# Reading a Mixed Surface: Antibody Mutations Against a DUF3846 Domain

The target is a DUF3846 domain-containing protein from Bacillus, and the sequence shown may be only one domain of it. The binder is an antibody Fv, a heavy and a light variable domain.

Target sequence: MKKAILVNHQNNRIIELPSTLQERQKLVGADFLNVLRLSNNIDIWYDDEGANKQLDYLSEITEPNGDKHVLFGNYFVTSVNDEGETIGLSEEQIKYFSTFGYRVWKKHK

Starting antibody, heavy chain then light chain: VH: QVQLVQSGAEVKKPGSSVKVSCKASGGFDDDDDDTFSWVRQAPGQGLEWMGGIFVSYGAINYAQKFQGRVTITADESTSTAYMELSSLRSEDTAVYYCAREGPGYYLDVWGQGTTVTVSS VL: DIQMTQSPSSVSTSVGDRVTITCRASQDLIKTFAWYQQKPGKAPKLLIYDATKLQSGVPSRFSGSGSGTDFTLTISTLQPEDFATYYCQQFNGKGSTFGGGTKVDIK

Structure prediction before any mutation:
């Protein structure tokens, strides 16, 4: 089973990584996916247009090294091999991702 | 290097509101990840976290106890954060601190505090 | 919501003594832990972050330890400027909670 982590503003869960682009787009409700490449061959896939959709929440994630990233909407987490192919997460990578800082902020003014 | 300078002491009546300002004398950070918290301390009591703001996005978290009564904002043009507490009661008498969050979640720079006294 | 139980609430002690302050969290959901010093009429000052790491400018007589739900601040050889109130703080990813404080007074 190719493992991925699906994250929304309330929780995350381990899922089977869908094989098709259309199914992956459906995971986050996106017409266009973009990728954020992080340490330890962790890829985060998110809605390329998410920042422009005026969502009520944003997610702040923090790598163990202190690097901070802001994401809008749902996203999913995969591994990547040396050839740039998307692959499932290893148990070590799932544990590593669990050490990230997570904070959800409400967009109020 | 960064100093947080808060507005002066206030005396308020029950049922009114107070708005405390907190100016970052060195300006907000250029890397757009400034996060500020508001913490209060009633006389003879401990510290109580009220909420925080992620300045560049105008994004906010409130402690559940203050949800509905507290409003936290920031003005990037003046490098100033604000906390407004409404429907004041006598138990809201406290010193109100603003503080900047360090690289992690800890509060590394604190303002001098603003005393708010709520009396009938 | 995580509650922090800090003990003791106060201690009377002498210059040169070893002082130990503990905080216990109600749940093991803490992302980070910090210790603060506060003197009368002053804002709190960060001493220890990430449970064990000394903030810049903090004397080495201060140390932090612990993990999970139990955390300790130790002052190995108390100095006159260390008479203050000390607070622990946890952050669990959603919000922050402080301990009730420990007042360290001169005997």
């Amino acid at each position: 089973m190719k493992k991925a982590i699906l994250v929304n503003h309330q929780n995350n869960r381990i899922i089977e990584l869908p094989s098709t682009l259309q199914e992956r787009q459906k995971l986050v409700g996106a017409d266009f996916l973009n990728v954020l490449r992080l340490s330890n061959n962790i890829d985060i896939w998110y809605d390329d247009e998410g920042a422009n959709k005026q969502l009520d929440y944003l997610s702040e994630i923090t790598e163990p090294n202190g690097d901070k990233h802001v994401l809008f909407g749902n996203y999913f987490v995969t591994s990547v091999n040396d050839e740039g192919e998307t692959i499932g997460l290893s148990e070590e990578q799932i544990k590593y991702f669990s050490t990230f800082g997570y904070r959800v902020w409400k967009k109020h003014k | 290097q960064v100093q947080l300078v808060q507005s002066g002491a206030e005396v308020k009546k029950p049922g009114s509101s107070v708005k405390v300002s907190c100016k970052a004398s060195g300006g907000f950070d250029d890397d757009d990840d400034d996060t500020f918290s508001w913490v209060r301390q009633a006389p003879g009591q401990g510290l109580e976290w009220m909420g925080g703001i992620f300045v560049s996005y105008g994004a906010i978290n409130y402690a559940q106890k203050f949800q509905g009564r507290v409003t936290i904002t920031a003005d990037e043009s003046t490098s100033t954060a604000y906390m407004e507490l409404s429907s004041l009661r006598s138990e809201d008498t406290a010193v109100y601190y603003c503080a900047r969050e360090g690289p992690g979640y800890y509060l590394d720079v604190w303002g001098q505090g603003t005393t708010v006294t709520v009396s009938s | 919501d995580i509650q922090m139980t800090q003990s003791p609430s106060s201690v009377s002690t002498s210059v040169g003594d070893r002082v130990t302050i503990t905080c216990r969290a109600s749940q093991d959901l803490i992302k980070t832990f910090a210790w603060y010093q506060q003197k009368p009429g002053k804002a709190p000052k960060l001493l220890i972050y990430d449970a064990t790491k000394l903030q810049s400018g903090v004397p080495s007589r201060f140390s932090g330890s612990g993990s999970g739900t139990d955390f300790t601040l130790t002052i190995s050889t108390l100095q006159p400027e260390d008479f203050a109130t000390y607070y622990c703080q946890q952050f669990n990813g959603k919000g922050s909670t402080f301990g009730g404080g420990t007042k360290v007074d001169i005997k």

Residues are numbered sequentially along each chain, not by an antibody scheme. Structures and binding effects alike are computed; plausible as they are, nobody has measured them.

The site poses a mixed chemical problem. Target Leu58, Val70, Phe72 and Trp105 offer a greasy patch that rewards nonpolar contact. Around it lie target Arg103, Lys106 and His108, which call for partners that suit positive or polar groups. Exposed strand and loop backbone also wants hydrogen bonds.

The starting antibody answers mostly with its heavy chain. In CDR-H2, heavy Phe54, Tyr57 and Ala59 cover the greasy patch, heavy Ile60 pairs backbone to backbone with target Lys106, and the heavy Asn61 side chain hydrogen-bonds to the backbone of target Val104. Heavy Thr35 in CDR-H1 rests against Trp105. In CDR-H3, heavy Glu101 forms a salt bridge with target Arg103, which also touches heavy Tyr105 and light Phe91.

This antibody is the first baseline. A mutant predicted to bind better replaces it; otherwise the baseline stands.

## Light I30K

Q: Light Ile30, in CDR-L1, becomes lysine. Is the mutant better, worse or a tie?

A: Better, by prediction, so I30K joins the baseline. The contacts do not say why: neither Ile30 nor Lys30 holds a steady contact with the target. Perhaps a charged side chain simply suits an exposed loop better than a greasy one.

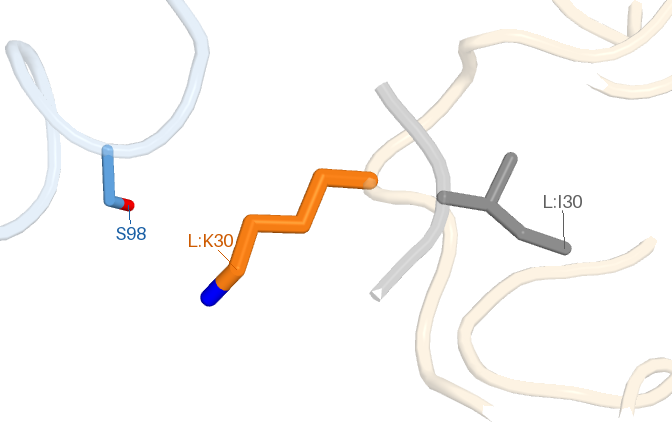
Light I30K near target Ser98, with the old side chain gray, the new one orange and target residues blue. Throughout, dashed lines are the polar contacts of just the one model drawn; some don't hold up in repeat predictions, and the text doesn't count them.

## Heavy G104R

Q: Heavy Gly104, in CDR-H3, becomes arginine. Is the mutation affinity-enhancing, affinity-reducing or neutral?

A: Affinity-enhancing, the model predicts, and G104R is carried forward. Glycine only grazes target Lys68. The Arg104 side chain hydrogen-bonds to the backbone of target Thr62 and Thr99 and lies against Thr62 and Pro64. Elsewhere, the backbone of heavy Asp33 gains a hydrogen bond to Lys68, and heavy Phe54 now reaches Glu60 and Lys68. A likely reason is that a long, polar side chain can use exposed backbone that glycine cannot reach.

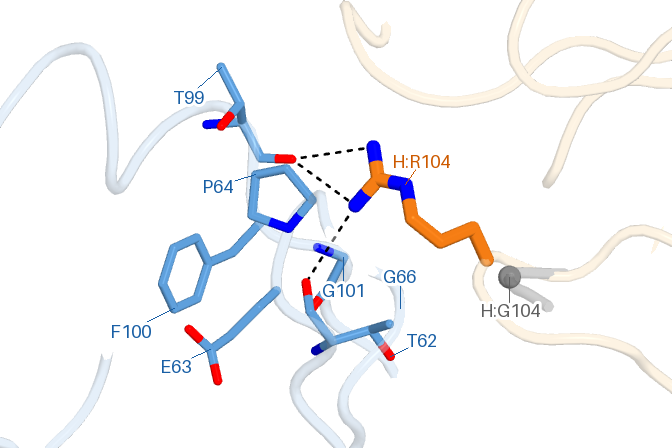
Heavy G104R among target Thr62, Glu63, Pro64, Gly66, Thr99, Phe100 and Gly101.

## Heavy D33T

Q: Heavy Asp33, in CDR-H1, becomes threonine. Which binds the target more tightly, the mutant or the baseline?

A: Neither; they are predicted to be about equal, and the baseline stays. Residue 33 hydrogen-bonds to target Lys68 through its backbone, and threonine keeps that bond. Heavy Ala59 also picks up contact with target Lys107. The swap probably costs little because the bond does not depend on the side chain.

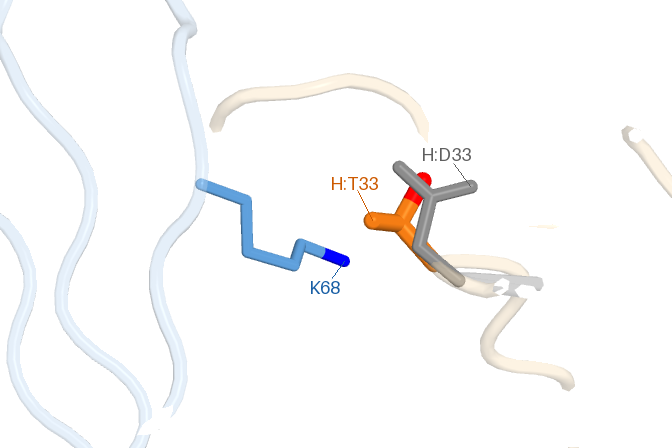
Heavy D33T beside target Lys68.

## Heavy Y105R

Q: Heavy Tyr105, in CDR-H3, becomes arginine. Is there a binding penalty?

A: Yes, and a large one is predicted, so the baseline stays. Tyr105 rests on target Gly101 and Arg103, and its side chain hydrogen-bonds to the backbone of Tyr102. Arg105 turns to Thr62 instead, touching it and hydrogen-bonding to it. Other changes follow: heavy Asp33 loses its bond to Lys68, heavy Phe54 and Pro103 lose contacts, and heavy Glu101 ends up near the like-charged Glu60. Light Lys30 and Gly93 gain contacts with Ser98 and Tyr102, evidently not enough to compensate. One plausible cause is that a positive side chain is a poor partner for target Arg103.

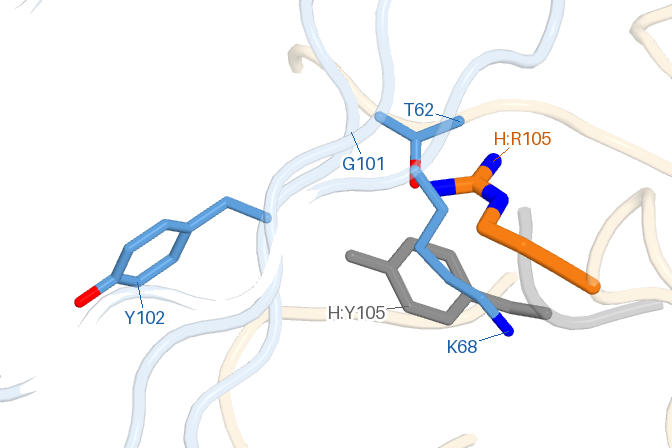
Heavy Y105R with target Thr62, Lys68, Gly101 and Tyr102, the old binder laid onto the new pose.

## Heavy F54Y

Q: Heavy Phe54, in CDR-H2, becomes tyrosine. Would the mutant bind more weakly than the baseline, or more strongly?

A: Probably neither; the two are predicted to be roughly equal, and the baseline is unchanged. Tyr54 gives up target Leu58 but still covers Glu60, Lys68, Val70 and Trp105. Light Lys31 gains a side-chain hydrogen bond to the backbone of Phe100. Keeping the broad contact with Trp105 may be what holds binding steady.

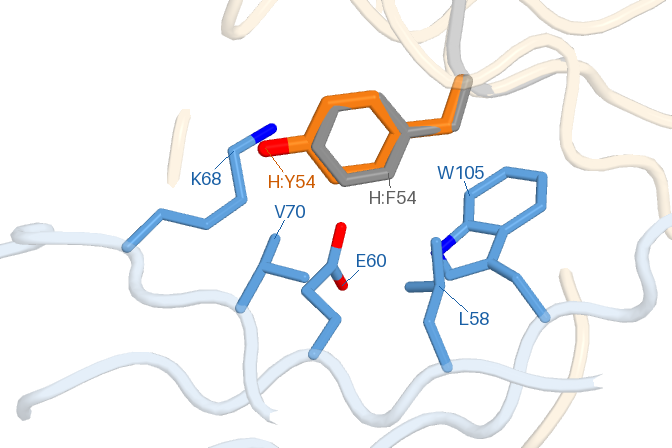
Heavy F54Y over target Leu58, Glu60, Lys68, Val70 and Trp105.

## Heavy I60T, Heavy P103K and Light S96F

Q: Three mutations arrive together: heavy Ile60 to threonine in CDR-H2, heavy Pro103 to lysine in CDR-H3, and light Ser96 to phenylalanine in CDR-L3. Do they weaken or strengthen binding?

A: They strengthen it, by prediction, and all three enter the baseline. Thr60 keeps the backbone pairing with target Lys106; its side chain hydrogen-bonds to His108, where Ile60 used packing and a backbone bond. Lys103 makes only slight contact with Thr62 and Gly66, whereas Pro103 sat firmly on Gly66. Phe96 brushes Arg103, which Ser96 did not steadily touch.

Around them, heavy Tyr105 gains a hydrogen bond to Thr62, the heavy Arg104 side chain bonds to the backbone of Pro64, and heavy Ala59 trades Leu58 for Lys107. Heavy Asp33 loses its bond to Lys68, and heavy Phe54 its contact with Glu60. The trial cannot say which mutation deserves the credit.

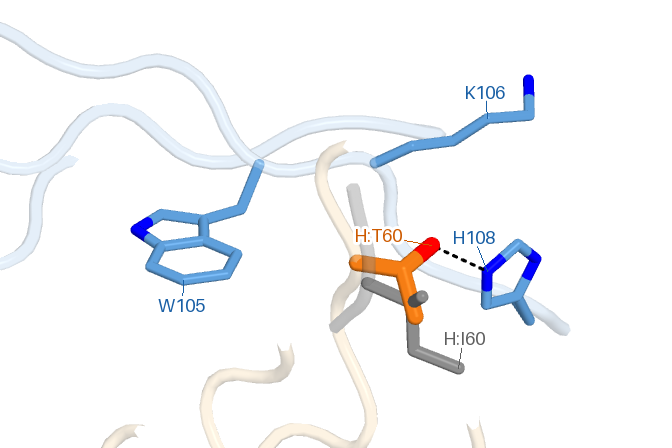
Heavy I60T, one of the three mutations, with target Trp105, Lys106 and His108.

## Heavy Y105W

Q: Heavy Tyr105 becomes tryptophan. Better, worse or a tie?

A: Worse, by prediction, and the baseline stays. In the current baseline, Tyr105 hydrogen-bonds to target Thr62 and rests on Gly101 and Arg103. Trp105 touches Thr62 and Gly101 but loses both the hydrogen bond and the contact with Arg103. Greater aromatic bulk apparently does not repay those losses.

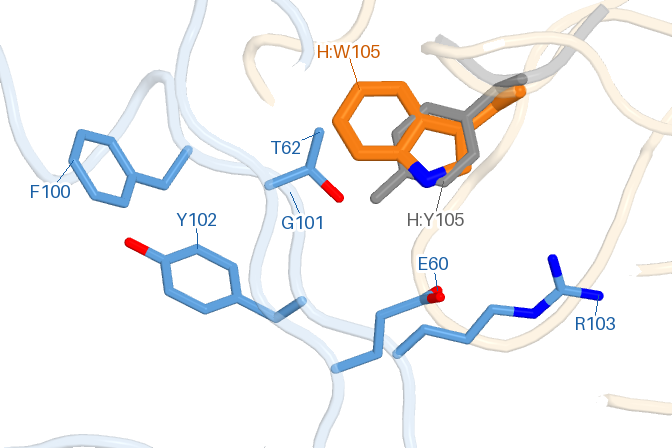
Heavy Y105W with target Glu60, Thr62, Phe100, Gly101, Tyr102 and Arg103.

## Heavy F36V

Q: Heavy Phe36, in CDR-H1, becomes valine. Affinity-enhancing, affinity-reducing or neutral?

A: Neutral, the model predicts, so the baseline stays. Neither side chain has a steady target contact. Nearby, heavy Arg104 exchanges its hydrogen bond to the Pro64 backbone for contact with Thr62. With no direct contact at position 36, there is probably little for the swap to disturb.

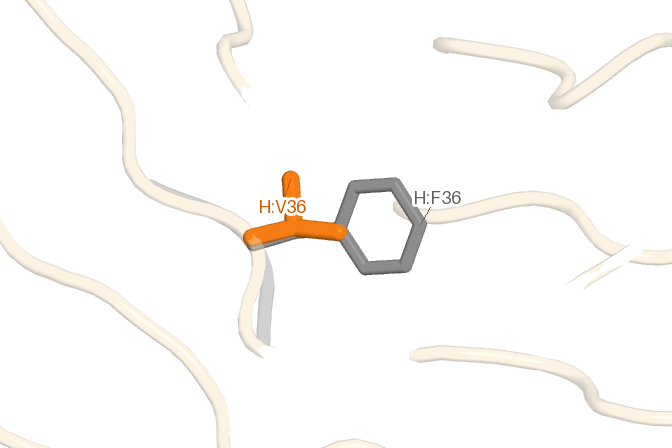
Heavy F36V, with no target residue close enough to be drawn.

## Heavy F54L

Q: Heavy Phe54 becomes leucine. Which is the tighter binder, the mutant or the baseline?

A: Neither, as far as the prediction can tell, and the baseline keeps Phe54. Leu54 loses target Val70 but still covers Leu58 and Trp105, while the heavy Arg104 side chain gains a hydrogen bond to the backbone of Glu63. As with tyrosine here, the retained contact with Trp105 may be what matters.

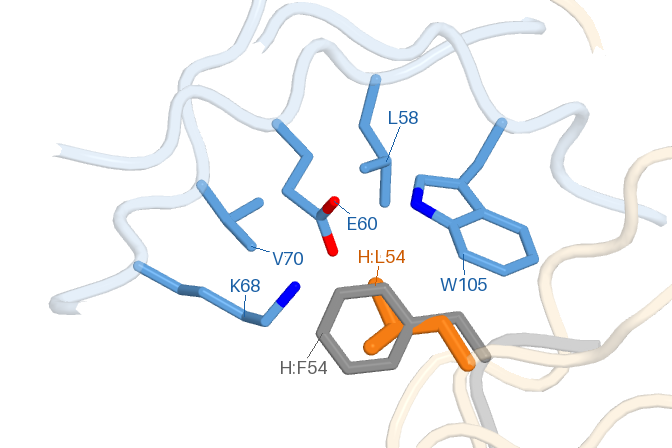
Heavy F54L over target Leu58, Glu60, Lys68, Val70 and Trp105.

## Heavy F54L, Heavy Y105W and Light K94S

Q: Heavy F54L and Y105W are combined with light K94S, in CDR-L3. Any binding penalty?

A: Yes, a penalty is predicted, and none of the three is kept. Leu54 again gives up Val70, and Trp105 again lacks the hydrogen bond to target Thr62 and the contact with Arg103. Ser94 just grazes Arg103, where Lys94 had no steady contact, and heavy Ala59 regains Leu58. Since F54L alone is neutral and Y105W alone is harmful, the tryptophan is the likelier source, though K94S is never tested alone.

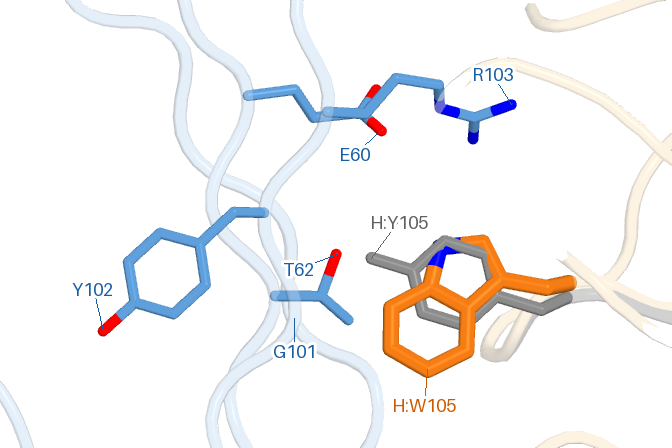
Heavy Y105W, from the triple mutant, with target Glu60, Thr62, Gly101, Tyr102 and Arg103.

## Heavy N61I

Q: Heavy Asn61, in CDR-H2, becomes isoleucine. Does the mutant bind more weakly or more strongly?

A: Roughly the same, by prediction, and the baseline stays. The Asn61 side chain hydrogen-bonds to the backbone of target Val104 and touches Trp105. Ile61 forfeits the bond but lies against Arg103, Val104 and Trp105. Added nonpolar contact probably offsets the lost polar one.

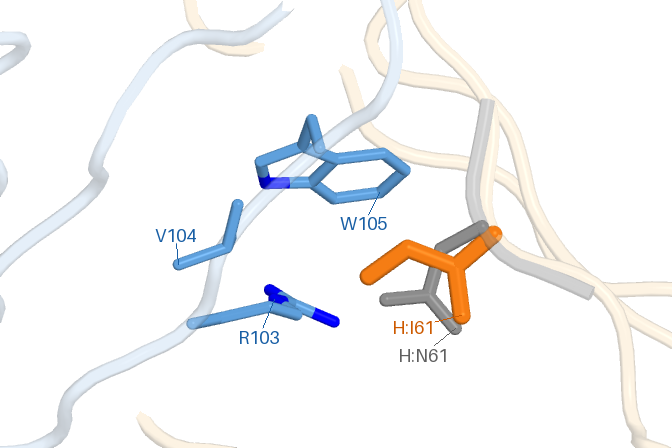
Heavy N61I with target Arg103, Val104 and Trp105.

## Heavy R104K

Q: Heavy Arg104 becomes lysine. Does this weaken or strengthen binding?

A: Neither; predicted binding holds steady, and arginine remains in the baseline. Both side chains hydrogen-bond to the backbone of target Pro64 and rest on Pro64 and Gly66. Both are long and positively charged, which likely explains the match.

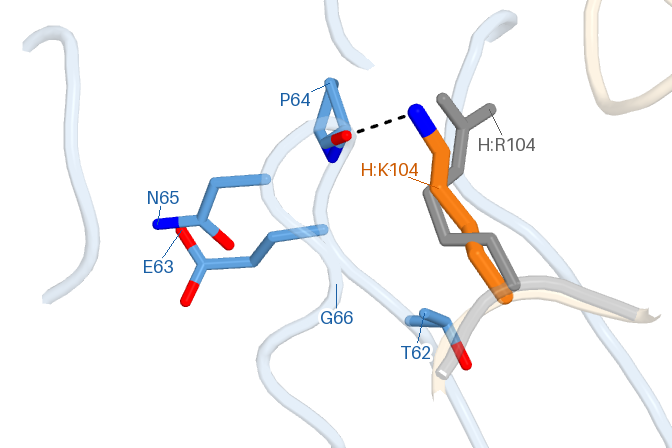
Heavy R104K with target Thr62, Glu63, Pro64, Asn65 and Gly66.

## Light F91L

Q: Light Phe91, in CDR-L3, becomes leucine. Better, worse or a tie?

A: Far worse, by prediction, so the baseline stays. Yet Leu91 still touches target Arg103, as Phe91 does. Elsewhere, heavy Glu101 comes near the like-charged Glu60, heavy Arg104 loses Pro64, and heavy Tyr105 gains contact with Thr62. These shifts do not fully account for so large a drop; an aromatic ring may simply suit the positive Arg103 better than leucine does.

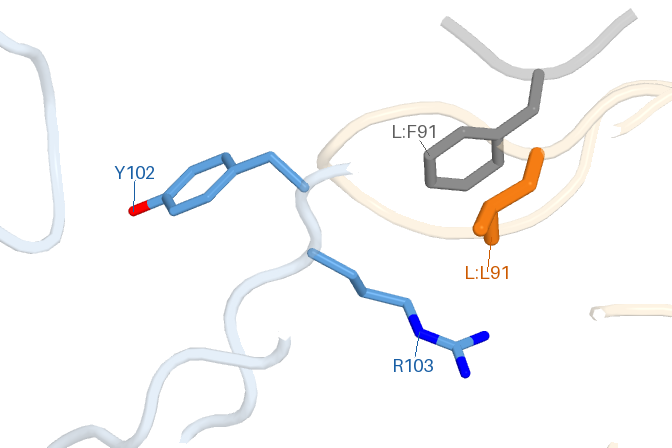
Light F91L with target Tyr102 and Arg103.

## Heavy T60I

Q: Heavy Thr60 returns to isoleucine, with the rest of the baseline intact. Affinity-enhancing, affinity-reducing or neutral?

A: Neutral, the model predicts, and threonine stays. Ile60 keeps the backbone pairing with target Lys106 and replaces the hydrogen bond to His108 with packing against it. Heavy Ala59 also regains Leu58. The shared backbone pairing may matter more than the side chain, which hints that I60T was not the main source of the earlier triple mutant's gain.

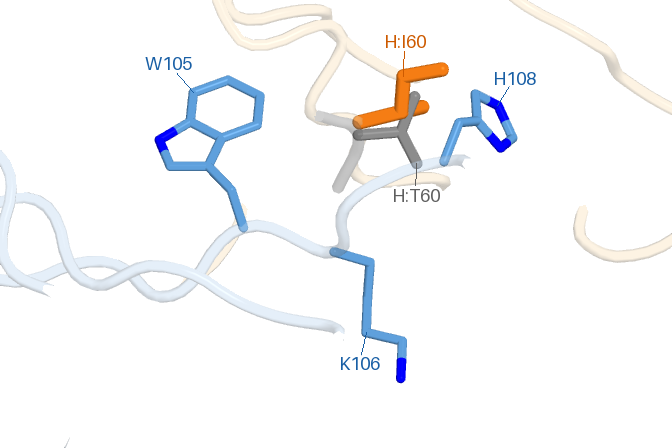
Heavy T60I with target Trp105, Lys106 and His108.

## Heavy G52K

Q: Heavy Gly52, in CDR-H2, becomes lysine. Which binds more tightly, the mutant or the baseline?

A: The baseline, by a wide predicted margin, so it stands. Gly52 merely grazes target Trp105; Lys52 finds no steady contact, and the antibody is modelled in a different pose. A bulky charged side chain is probably unwelcome where glycine sat close to the greasy patch.

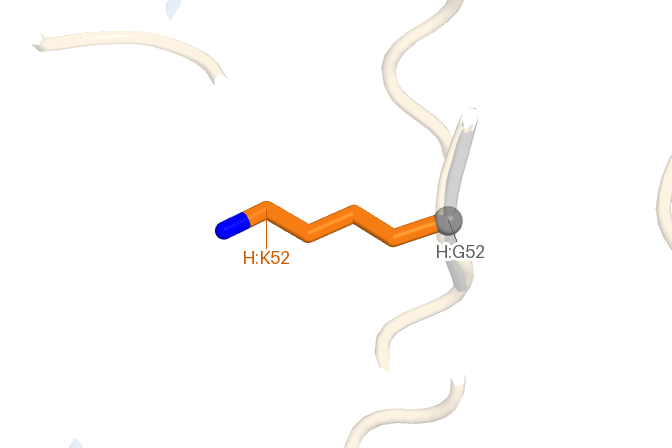
Heavy G52K, the old binder laid onto the new pose, with no target residue close enough to be drawn.

## The Best Design

The overall best is the baseline carrying light I30K and S96F with heavy G104R, I60T and P103K. It is predicted to bind far better than the starting antibody, and its interface is modelled with confidence.

Final antibody, heavy chain then light chain: VH: QVQLVQSGAEVKKPGSSVKVSCKASGGFDDDDDDTFSWVRQAPGQGLEWMGGIFVSYGATNYAQKFQGRVTITADESTSTAYMELSSLRSEDTAVYYCAREGKRYYLDVWGQGTTVTVSS VL: DIQMTQSPSSVSTSVGDRVTITCRASQDLKKTFAWYQQKPGKAPKLLIYDATKLQSGVPSRFSGSGSGTDFTLTISTLQPEDFATYYCQQFNGKGFTFGGGTKVDIK

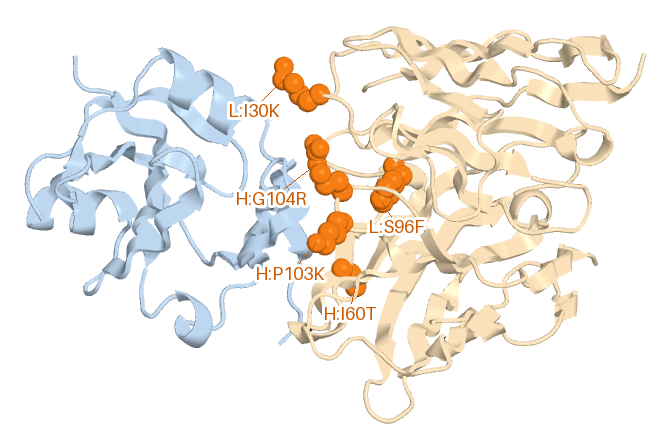
The whole final complex, target pale blue and binder pale orange, with side chains that differ from the start as orange spheres.

## What This Target Wants From a Binder

The predictions favor a heavy chain that covers the greasy patch while CDR-H3 and light Phe91 engage target Arg103. Heavy position 54 needs a sizeable side chain that stays on Trp105; phenylalanine, tyrosine and leucine all serve. Heavy Thr35, Tyr57 and Ala59 support the same patch, and heavy Glu101 pairs with Arg103, but none of these four was varied.

Heavy position 105 is the most clearly selective: tyrosine is favored over tryptophan and, by more, over arginine. Light position 91 favors phenylalanine over leucine. Heavy position 104 favors a long, positive side chain that can reach backbone around Thr62 and Pro64, with arginine and lysine equivalent.

Heavy positions 60 and 61 accept either polar or nonpolar side chains, provided contact is kept. Light Lys30 helps for reasons the contacts leave open, and the separate value of heavy Lys103 and light Phe96 is unresolved.

What to avoid, on these predictions, is positive charge at heavy position 105, lysine in place of heavy Gly52, and loss of the aromatic ring at light position 91.